The starting design is a 66-residue minibinder whose two helices lie against a lipocalin-like domain-containing protein from Pedobacter. All structures and binding effects described here come from computation, not experiment.

Target sequence: MGLAACDKTAEEQVTLSGTYKGTFERRGLQQTKKAAVSLTFAGNSWEGSTDTPQYPALCNGKFLLTVNQVKFSNACTWPVNLDGSLILSGDYALQFSGEVITLTKVYKSGERDIYSLTKQ

Starting binder sequence: GLPLSPEEMQMMLQFMRRMMERMLEEYRRRKENNEEGAEELARELNRMFDMYDQLKEMLQRYLQQQ

From the binder's first helix, Leu24 and Tyr27 rest on target Leu64, while Glu21 forms a salt bridge with target Lys62. From the second, Phe49 spans the strands carrying target Lys62 to Leu64 and Lys71 to Ser73. Binder Asn46 and Asp50 engage target Lys71, and binder Lys56 and Gln64 reach the loop beyond the strands. All mutations below are in the binder.

## Mutant 1

How does predicted binding shift, if at all, with p.Met20Trp, p.Glu21Leu and p.Leu24Phe?

It shifts sharply downward. The binder adopts a different pose, with Trp20 on target Thr77 and Trp78, and Phe24 on target Ile87 and Ser89. Leu21 cannot keep the salt bridge to target Lys62, and losing it while adding bulk may dislodge the first helix.

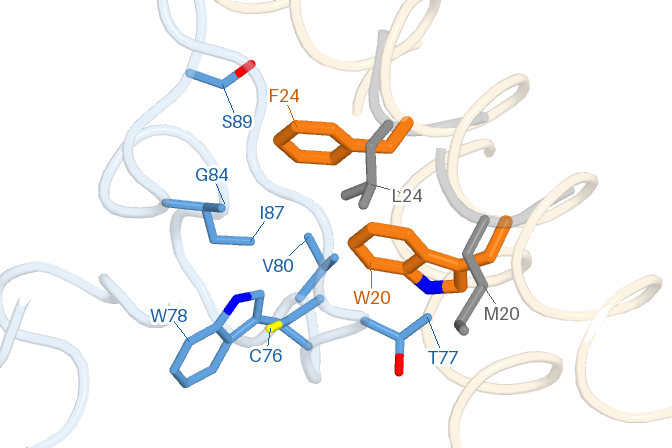
p.Leu24Phe and p.Met20Trp near target Trp78, Ile87 and Ser89, with the old binder laid onto the new pose (old side chains gray, new ones orange, target residues blue). In every panel, a dashed line is a polar contact in that particular model; only those that persist from model to model count as bonds in the text.

## Mutant 2

Are p.Lys31Glu, p.Asn46Asp and p.Lys56Glu an improvement or a regression over the starting design?

A large predicted regression, with no reliable pose. Binder Lys56 had hydrogen-bonded to the backbone of target Asn74 and Cys76. Glutamate cannot donate such bonds, which may contribute, although all three mutations add negative charge.

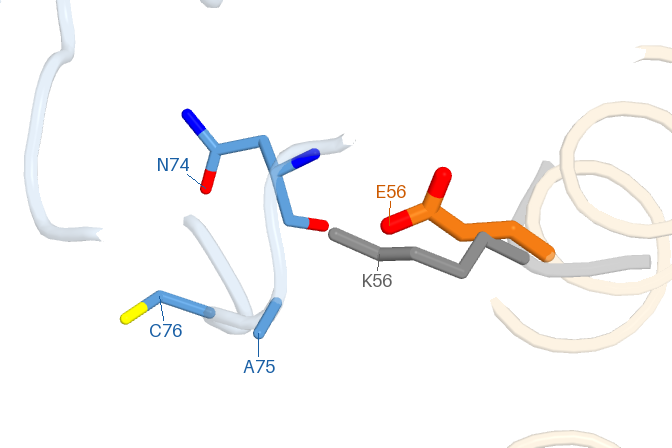
p.Lys56Glu beside target Asn74, Ala75 and Cys76, overlaid on the earlier pose.

## Mutant 3

What would you anticipate from p.Leu24Gln, p.Tyr52Arg and p.Gln60Arg?

A steep decline in computed binding. No convincing complex emerges. Binder Leu24 had nestled among target Asn44, Lys62 and Leu64, and Tyr52 against target Ser73, so more polar replacements plausibly weaken that packing.

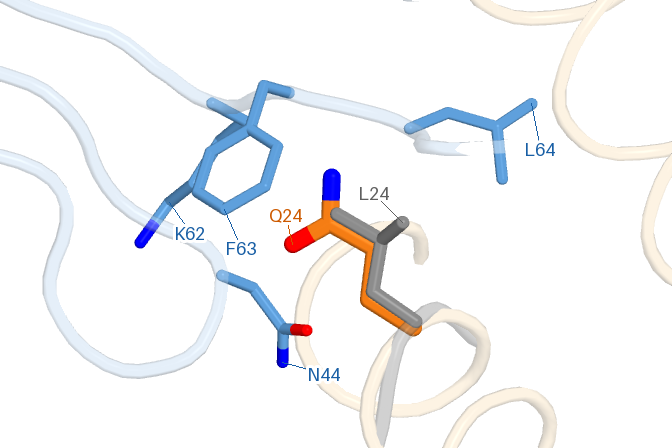
p.Leu24Gln near target Asn44, Lys62 and Leu64, overlaid on the earlier pose.

## Mutant 4

What happens to predicted affinity with p.Glu32Ile, p.Leu45Ile and p.Lys56Glu?

It falls steeply. Binder position 32 makes no lasting contact either way, and Ile45 still meets target Leu64, though binder Phe49 no longer does. Glu56 only grazes target Cys76 and Thr77, so the lysine's lost backbone bonds are again a suspect.

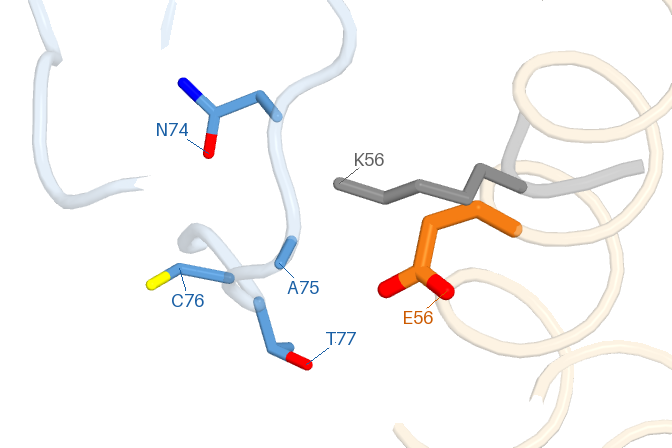
p.Lys56Glu beside target Asn74 to Thr77.

## Mutant 5

Do p.Glu25Trp, p.Phe49Gln, p.Tyr52Ile and p.Lys56Phe enhance binding?

No, they are predicted to reduce it greatly, leaving the pose uncertain. Glutamine replaces the binder ring that covered both target strands, and Phe56 cannot hydrogen-bond to the target loop. Either loss could matter.

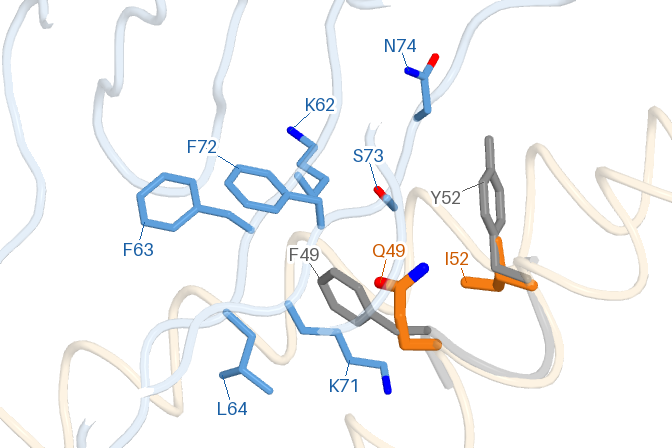
p.Phe49Gln and p.Tyr52Ile near target Lys62 to Leu64 and Lys71 to Asn74, overlaid on the earlier pose.

## Mutant 6

How do p.Tyr27Leu, p.Tyr52Lys and p.Gln64Met affect the bound state?

The modelled bound state is strongly destabilised, with no dependable pose. Binder Tyr27 had both packed on target Leu64 and bonded to the backbone of target Leu65; leucine lacks the hydroxyl for that second job. The old contacts with target Ser73 and Val80 are also at stake.

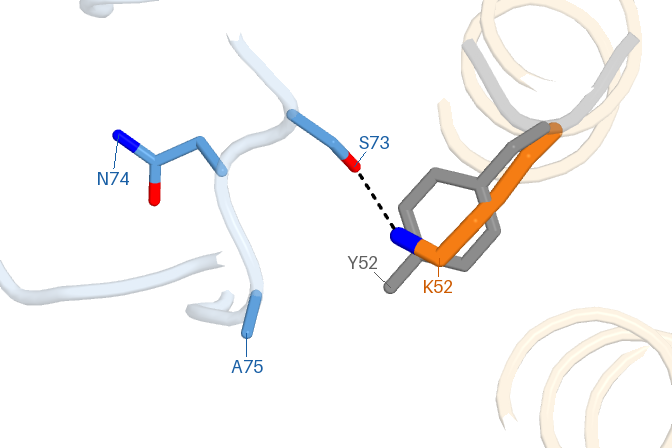
p.Tyr52Lys near target Ser73, Asn74 and Ala75.

## Mutant 7

Which way does computed binding move with p.Leu24Asn, p.Arg28Leu, p.Asn46Glu and p.Gln64Ile?

Far downward, and the binder finds no clear placement. Asn24 offers less nonpolar surface to target Leu64, and Leu28 cannot repeat arginine's bond to the backbone of target Gly43. Glu46 might be expected to suit target Lys71, but does not rescue the combination.

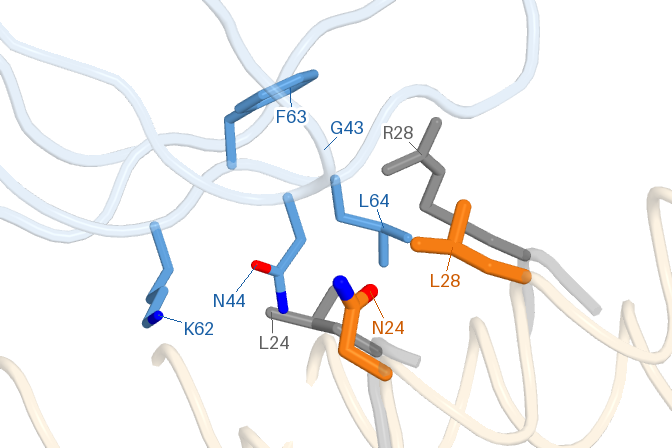
p.Leu24Asn and p.Arg28Leu near target Gly43, Asn44, Lys62 and Leu64.

## Mutant 8

Do p.Leu24Gly, p.Leu45Val and p.Phe49Tyr improve on the best design so far?

No, the prediction is a major regression without a trustworthy pose. All three original residues touched target Leu64. Glycine and valine shrink that cover, while tyrosine adds a hydroxyl that may be hard to accommodate.

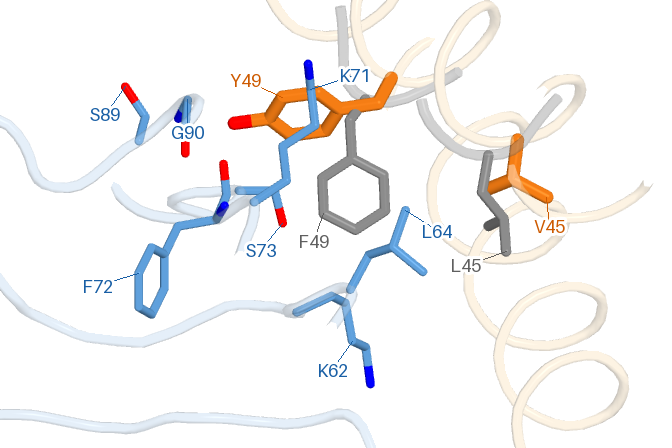
p.Phe49Tyr and p.Leu45Val near target Leu64, Lys71 and Ser73, overlaid on the earlier pose.

## Mutant 9

What outcome would you expect from p.Leu24Lys, p.Lys31Glu and p.Gln60Met?

A large decline in predicted binding, with the pose unresolved. Binder positions 31 and 60 had only brushed the target. Lys24 is the likelier culprit, since it puts positive charge where leucine had packed against target Lys62 and Leu64.

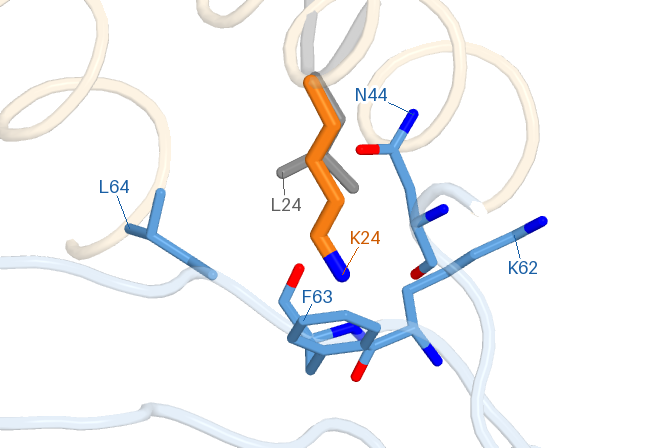
p.Leu24Lys near target Asn44, Lys62 and Leu64, overlaid on the earlier pose.

## Mutant 10

How does affinity respond to p.Leu24Met, p.Asn34Leu and p.Gln60Tyr?

Computed affinity falls sharply. Met24 keeps target Lys62 and Leu64 but loses Asn44, Leu34 gives up a hydrogen bond to target Lys8, and Tyr60 settles on target Asp83 and Ser85. The pose shifts, breaking the bonds from binder Glu21 to target Lys62 and binder Tyr27 to target Leu65. A new salt bridge from binder Asp53 to target Lys105 apparently cannot compensate.

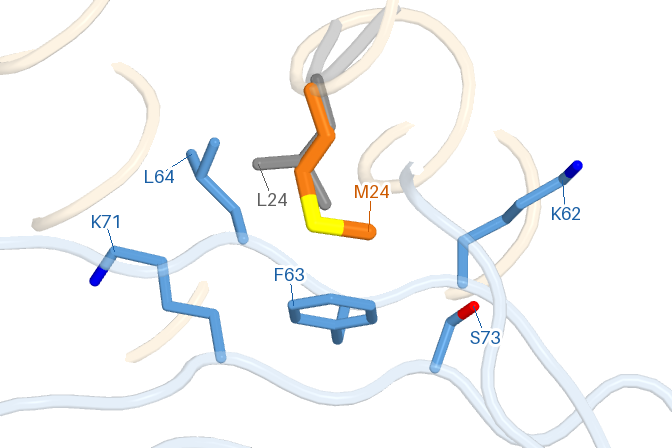
p.Leu24Met near target Lys62 and Leu64, with the old binder laid onto the new pose.

## Mutant 11

Is binding enhanced by p.Arg28His, p.Asn34Trp, p.Asn46Tyr and p.Gln60Leu?

No, predicted binding is much reduced. His28 bonds to target Asn44 instead of Gly43, Tyr46 packs on target Leu64 and Lys71, and Leu60 reaches target Val80. However, the hydrogen bonds to target Lys8, Lys71 and Leu65 from binder positions 34, 46 and 27 disappear, and binder Phe49 leaves target Leu64. The new packing seems a poor exchange.

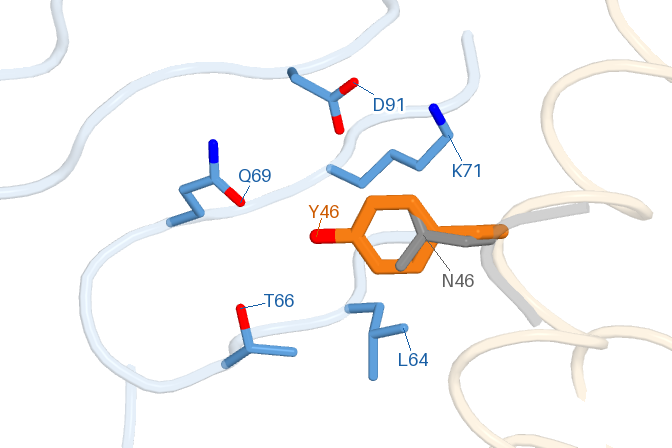
p.Asn46Tyr beside target Leu64, Thr66 and Lys71.

## Mutant 12

How would you characterise the impact of p.Tyr27Met, p.Arg28His, p.Lys31Arg and p.Asp50Glu?

They greatly destabilise the predicted complex. Glu50 preserves the salt bridge to target Lys71, and Arg31 only skims target Leu65. Met27 still covers target Leu64 but loses the bond to the Leu65 backbone, while His28 trades the backbone of target Gly43 for Asn44. Those backbone bonds may be the important losses.

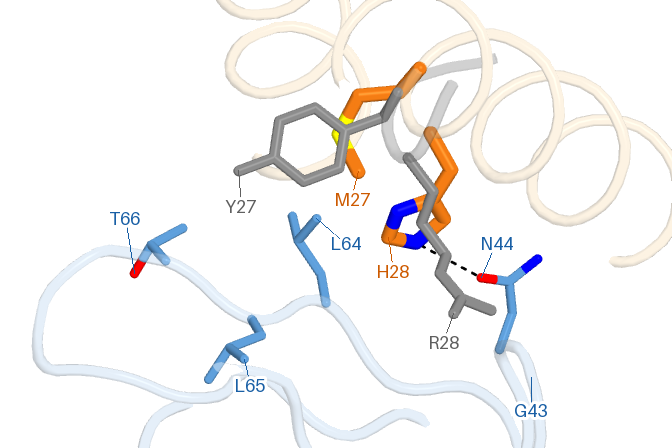
p.Tyr27Met and p.Arg28His near target Gly43, Asn44, Leu64 and Leu65.

## Mutant 13

Does binding shift with p.Glu21Asp, p.Asn46Ser and p.Tyr52Phe?

Predicted binding stays about level, so the starting design is retained. Asp21 keeps the salt bridge to target Lys62, and Ser46 keeps the hydrogen bond to target Lys71, suggesting that shorter polar residues suffice. Phe52 loosens its contact with target Ser73, while binder Gln60 gains packing on target Thr77.

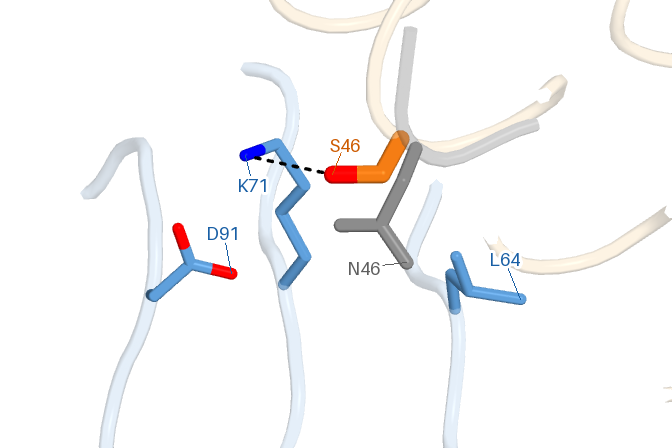
p.Asn46Ser near target Leu64, Lys71 and Asp91.

## Mutant 14

Is the mutant with p.Leu24Thr, p.Glu25Gln, p.Leu45Phe and p.Asn46Leu an improvement or a regression?

A severe regression in the prediction, which yields no credible pose. Thr24 and Phe45 reshape the binder surface that fitted target Leu64, and Leu46 cannot hydrogen-bond to target Lys71. Their separate effects are unknown.

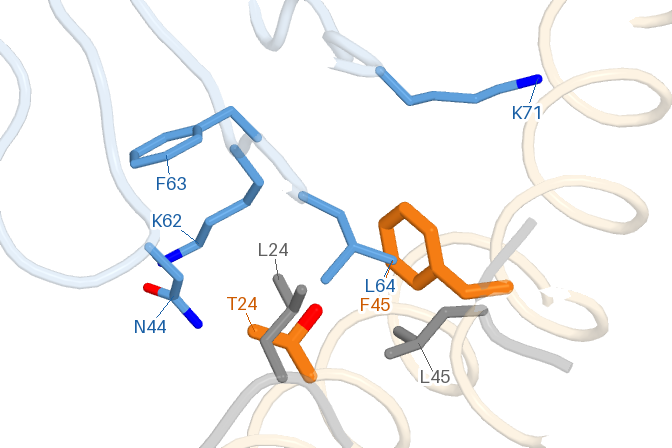
p.Leu24Thr and p.Leu45Phe near target Lys62, Leu64 and Lys71.

## Mutant 15

What would you anticipate from p.Arg17Trp, p.Glu21Asp, p.Arg28Tyr and p.Glu57Arg?

An improvement in predicted binding, and all four are carried forward. Where binder Arg17 merely brushed target Ala75, Trp17 packs against Gly61, Lys62 and Ala75. Asp21 keeps the salt bridge and adds hydrogen bonds to target Asn44. Tyr28 gives up target Gly43, but packs on Thr15, Asn44 and Phe63 and bonds to the backbone of Phe63 and Leu65. Arg57 comes just within reach of target Ser89.

The aromatic rings plausibly extend the buried surface, with tyrosine also satisfying backbone groups, but no single mutation can claim the gain.

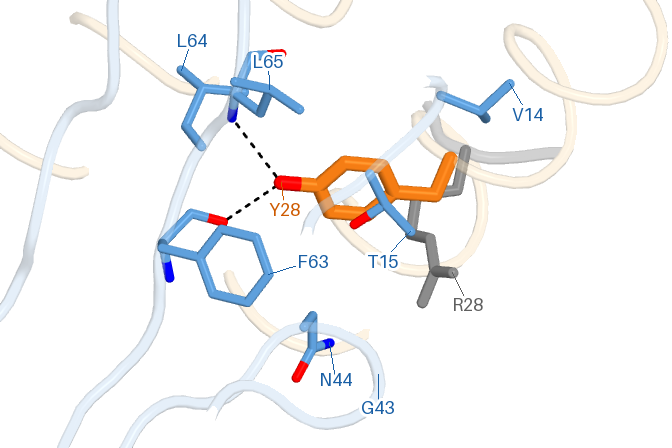
p.Arg28Tyr among target Thr15, Asn44, Phe63 and Leu65.

## Mutant 16

What happens to affinity when p.Lys31Arg, p.Asn46Ser and p.Gln60Asn are added?

Predicted affinity rises, making this the best design so far. Binder Lys31 had by now reached the backbone of target Val14 and Leu65; Arg31 keeps those bonds, adds one to Gln13, and packs on Gln13 and Leu65. Ser46 maintains the bond to target Lys71. Asn60 turns a glancing contact into a bond with the backbone of target Trp78, and binder Lys56 gains one with target Ala75.

The added hydrogen bonds may explain the rise. Arg31 also appeared in mutant 12, so its value may depend on its neighbours.

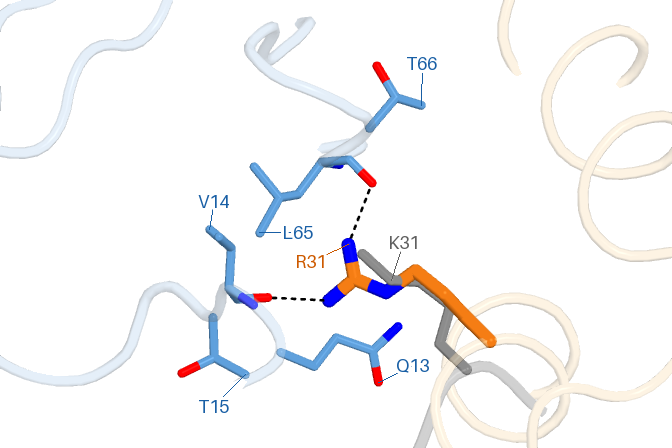
p.Lys31Arg beside target Gln13, Val14 and Leu65.

## Mutant 17

Do p.Asp21Arg, p.Lys56Val and p.Asn60Leu enhance binding further?

No, they reduce computed binding. Arg21 still touches target Lys62, but replaces the salt bridge with a like charge and loses the bonds to target Asn44. Val56 lets go of target Ala75 and Cys76. Leu60 packs on target Trp78, but neither it nor binder Gln64 bonds to that residue's backbone any longer. A new bond from binder Asp53 to target Ser89 appears insufficient.

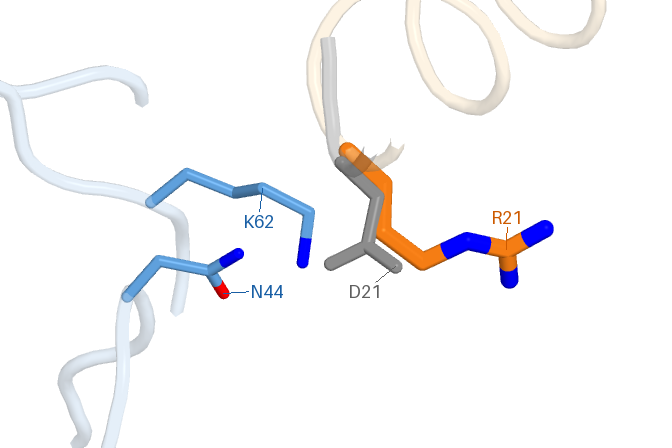
p.Asp21Arg beside target Asn44 and Lys62.

## Mutant 18

What do p.Trp17Tyr, p.Tyr27Asn, p.Ser46Val and p.Gln64Ile do to the bound state?

They are predicted to destabilise it greatly. Tyr17 preserves tryptophan's contacts, but Asn27 scarcely reaches target Leu64 and loses the bond to Leu65. Val46 and Ile64 still touch target Lys71 and Val80, respectively, without their predecessors' hydrogen bonds. Binder Asp21 and Tyr28 also pull away from target Asn44, suggesting a loosened first helix.

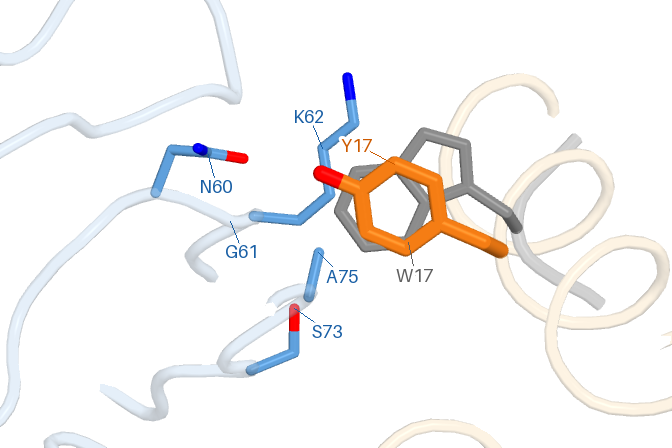
p.Trp17Tyr near target Gly61, Lys62 and Ala75.

## Mutant 19

How does binding shift, if at all, with p.Trp17Phe, p.Asp21Ser and p.Gln64Ala?

The prediction hardly moves, and the mutations are not kept. Phe17 still packs on target Lys62 and Ala75. Ser21 replaces the salt bridge with a hydrogen bond to target Lys62 and retains a backbone bond to Asn44. Ala64 touches target Val80 but loses glutamine's backbone bonds, which therefore seem dispensable here.

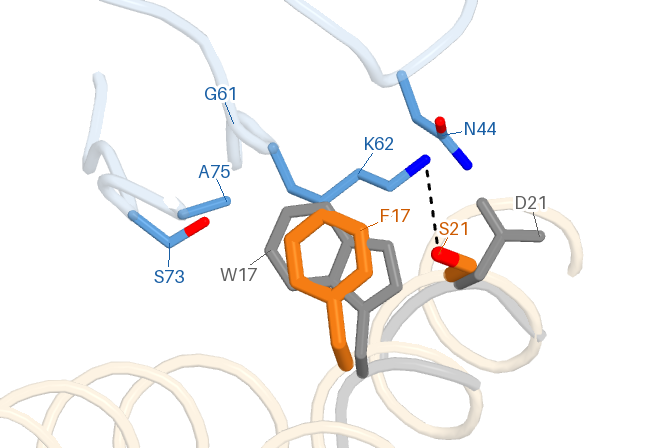
p.Trp17Phe and p.Asp21Ser near target Asn44, Lys62 and Ala75.

## What the predictions favor

The best design overall is mutant 16, which has a confidently modelled interface and better predicted binding than the start. It carries p.Arg17Trp, p.Glu21Asp, p.Arg28Tyr, p.Lys31Arg, p.Asn46Ser, p.Glu57Arg and p.Gln60Asn.

Final binder sequence: GLPLSPEEMQMMLQFMWRMMDRMLEEYYRRRENNEEGAEELARELSRMFDMYDQLKRMLNRYLQQQ

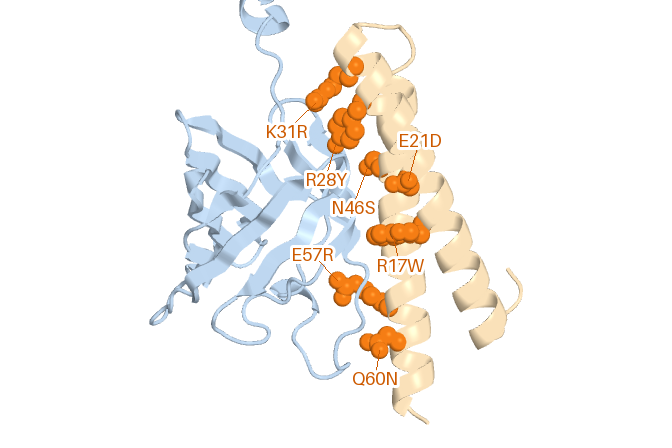
The final complex, with the target pale blue, the binder pale orange and side chains that differ from the start as orange spheres.

Because mutations always came in groups, preferences at single positions remain inferences. The predictions favor a nonpolar core of binder Leu24, Leu45 and Phe49 around target Leu64, flanked by an aromatic residue at 17 against target Lys62 and Ala75. Every mutant that altered this core fared much worse, as did every one replacing binder Tyr27.

Around the core, they favor side chains that hydrogen-bond to the target backbone: Tyr27, Tyr28 and Arg31 near target Leu65, Lys56 and Asn60 along target Ala75 to Trp78, and Arg57 at target Gly84. The target's lysines suit acidic or small polar partners, with aspartate or serine at binder position 21 for Lys62, and serine or asparagine at 46 alongside Asp50 for Lys71.

The changes to avoid are reshaping the core, placing positive charge against target Lys62, removing binder Lys56, and trading the hydrogen bonds at binder positions 27 and 46 for packing alone.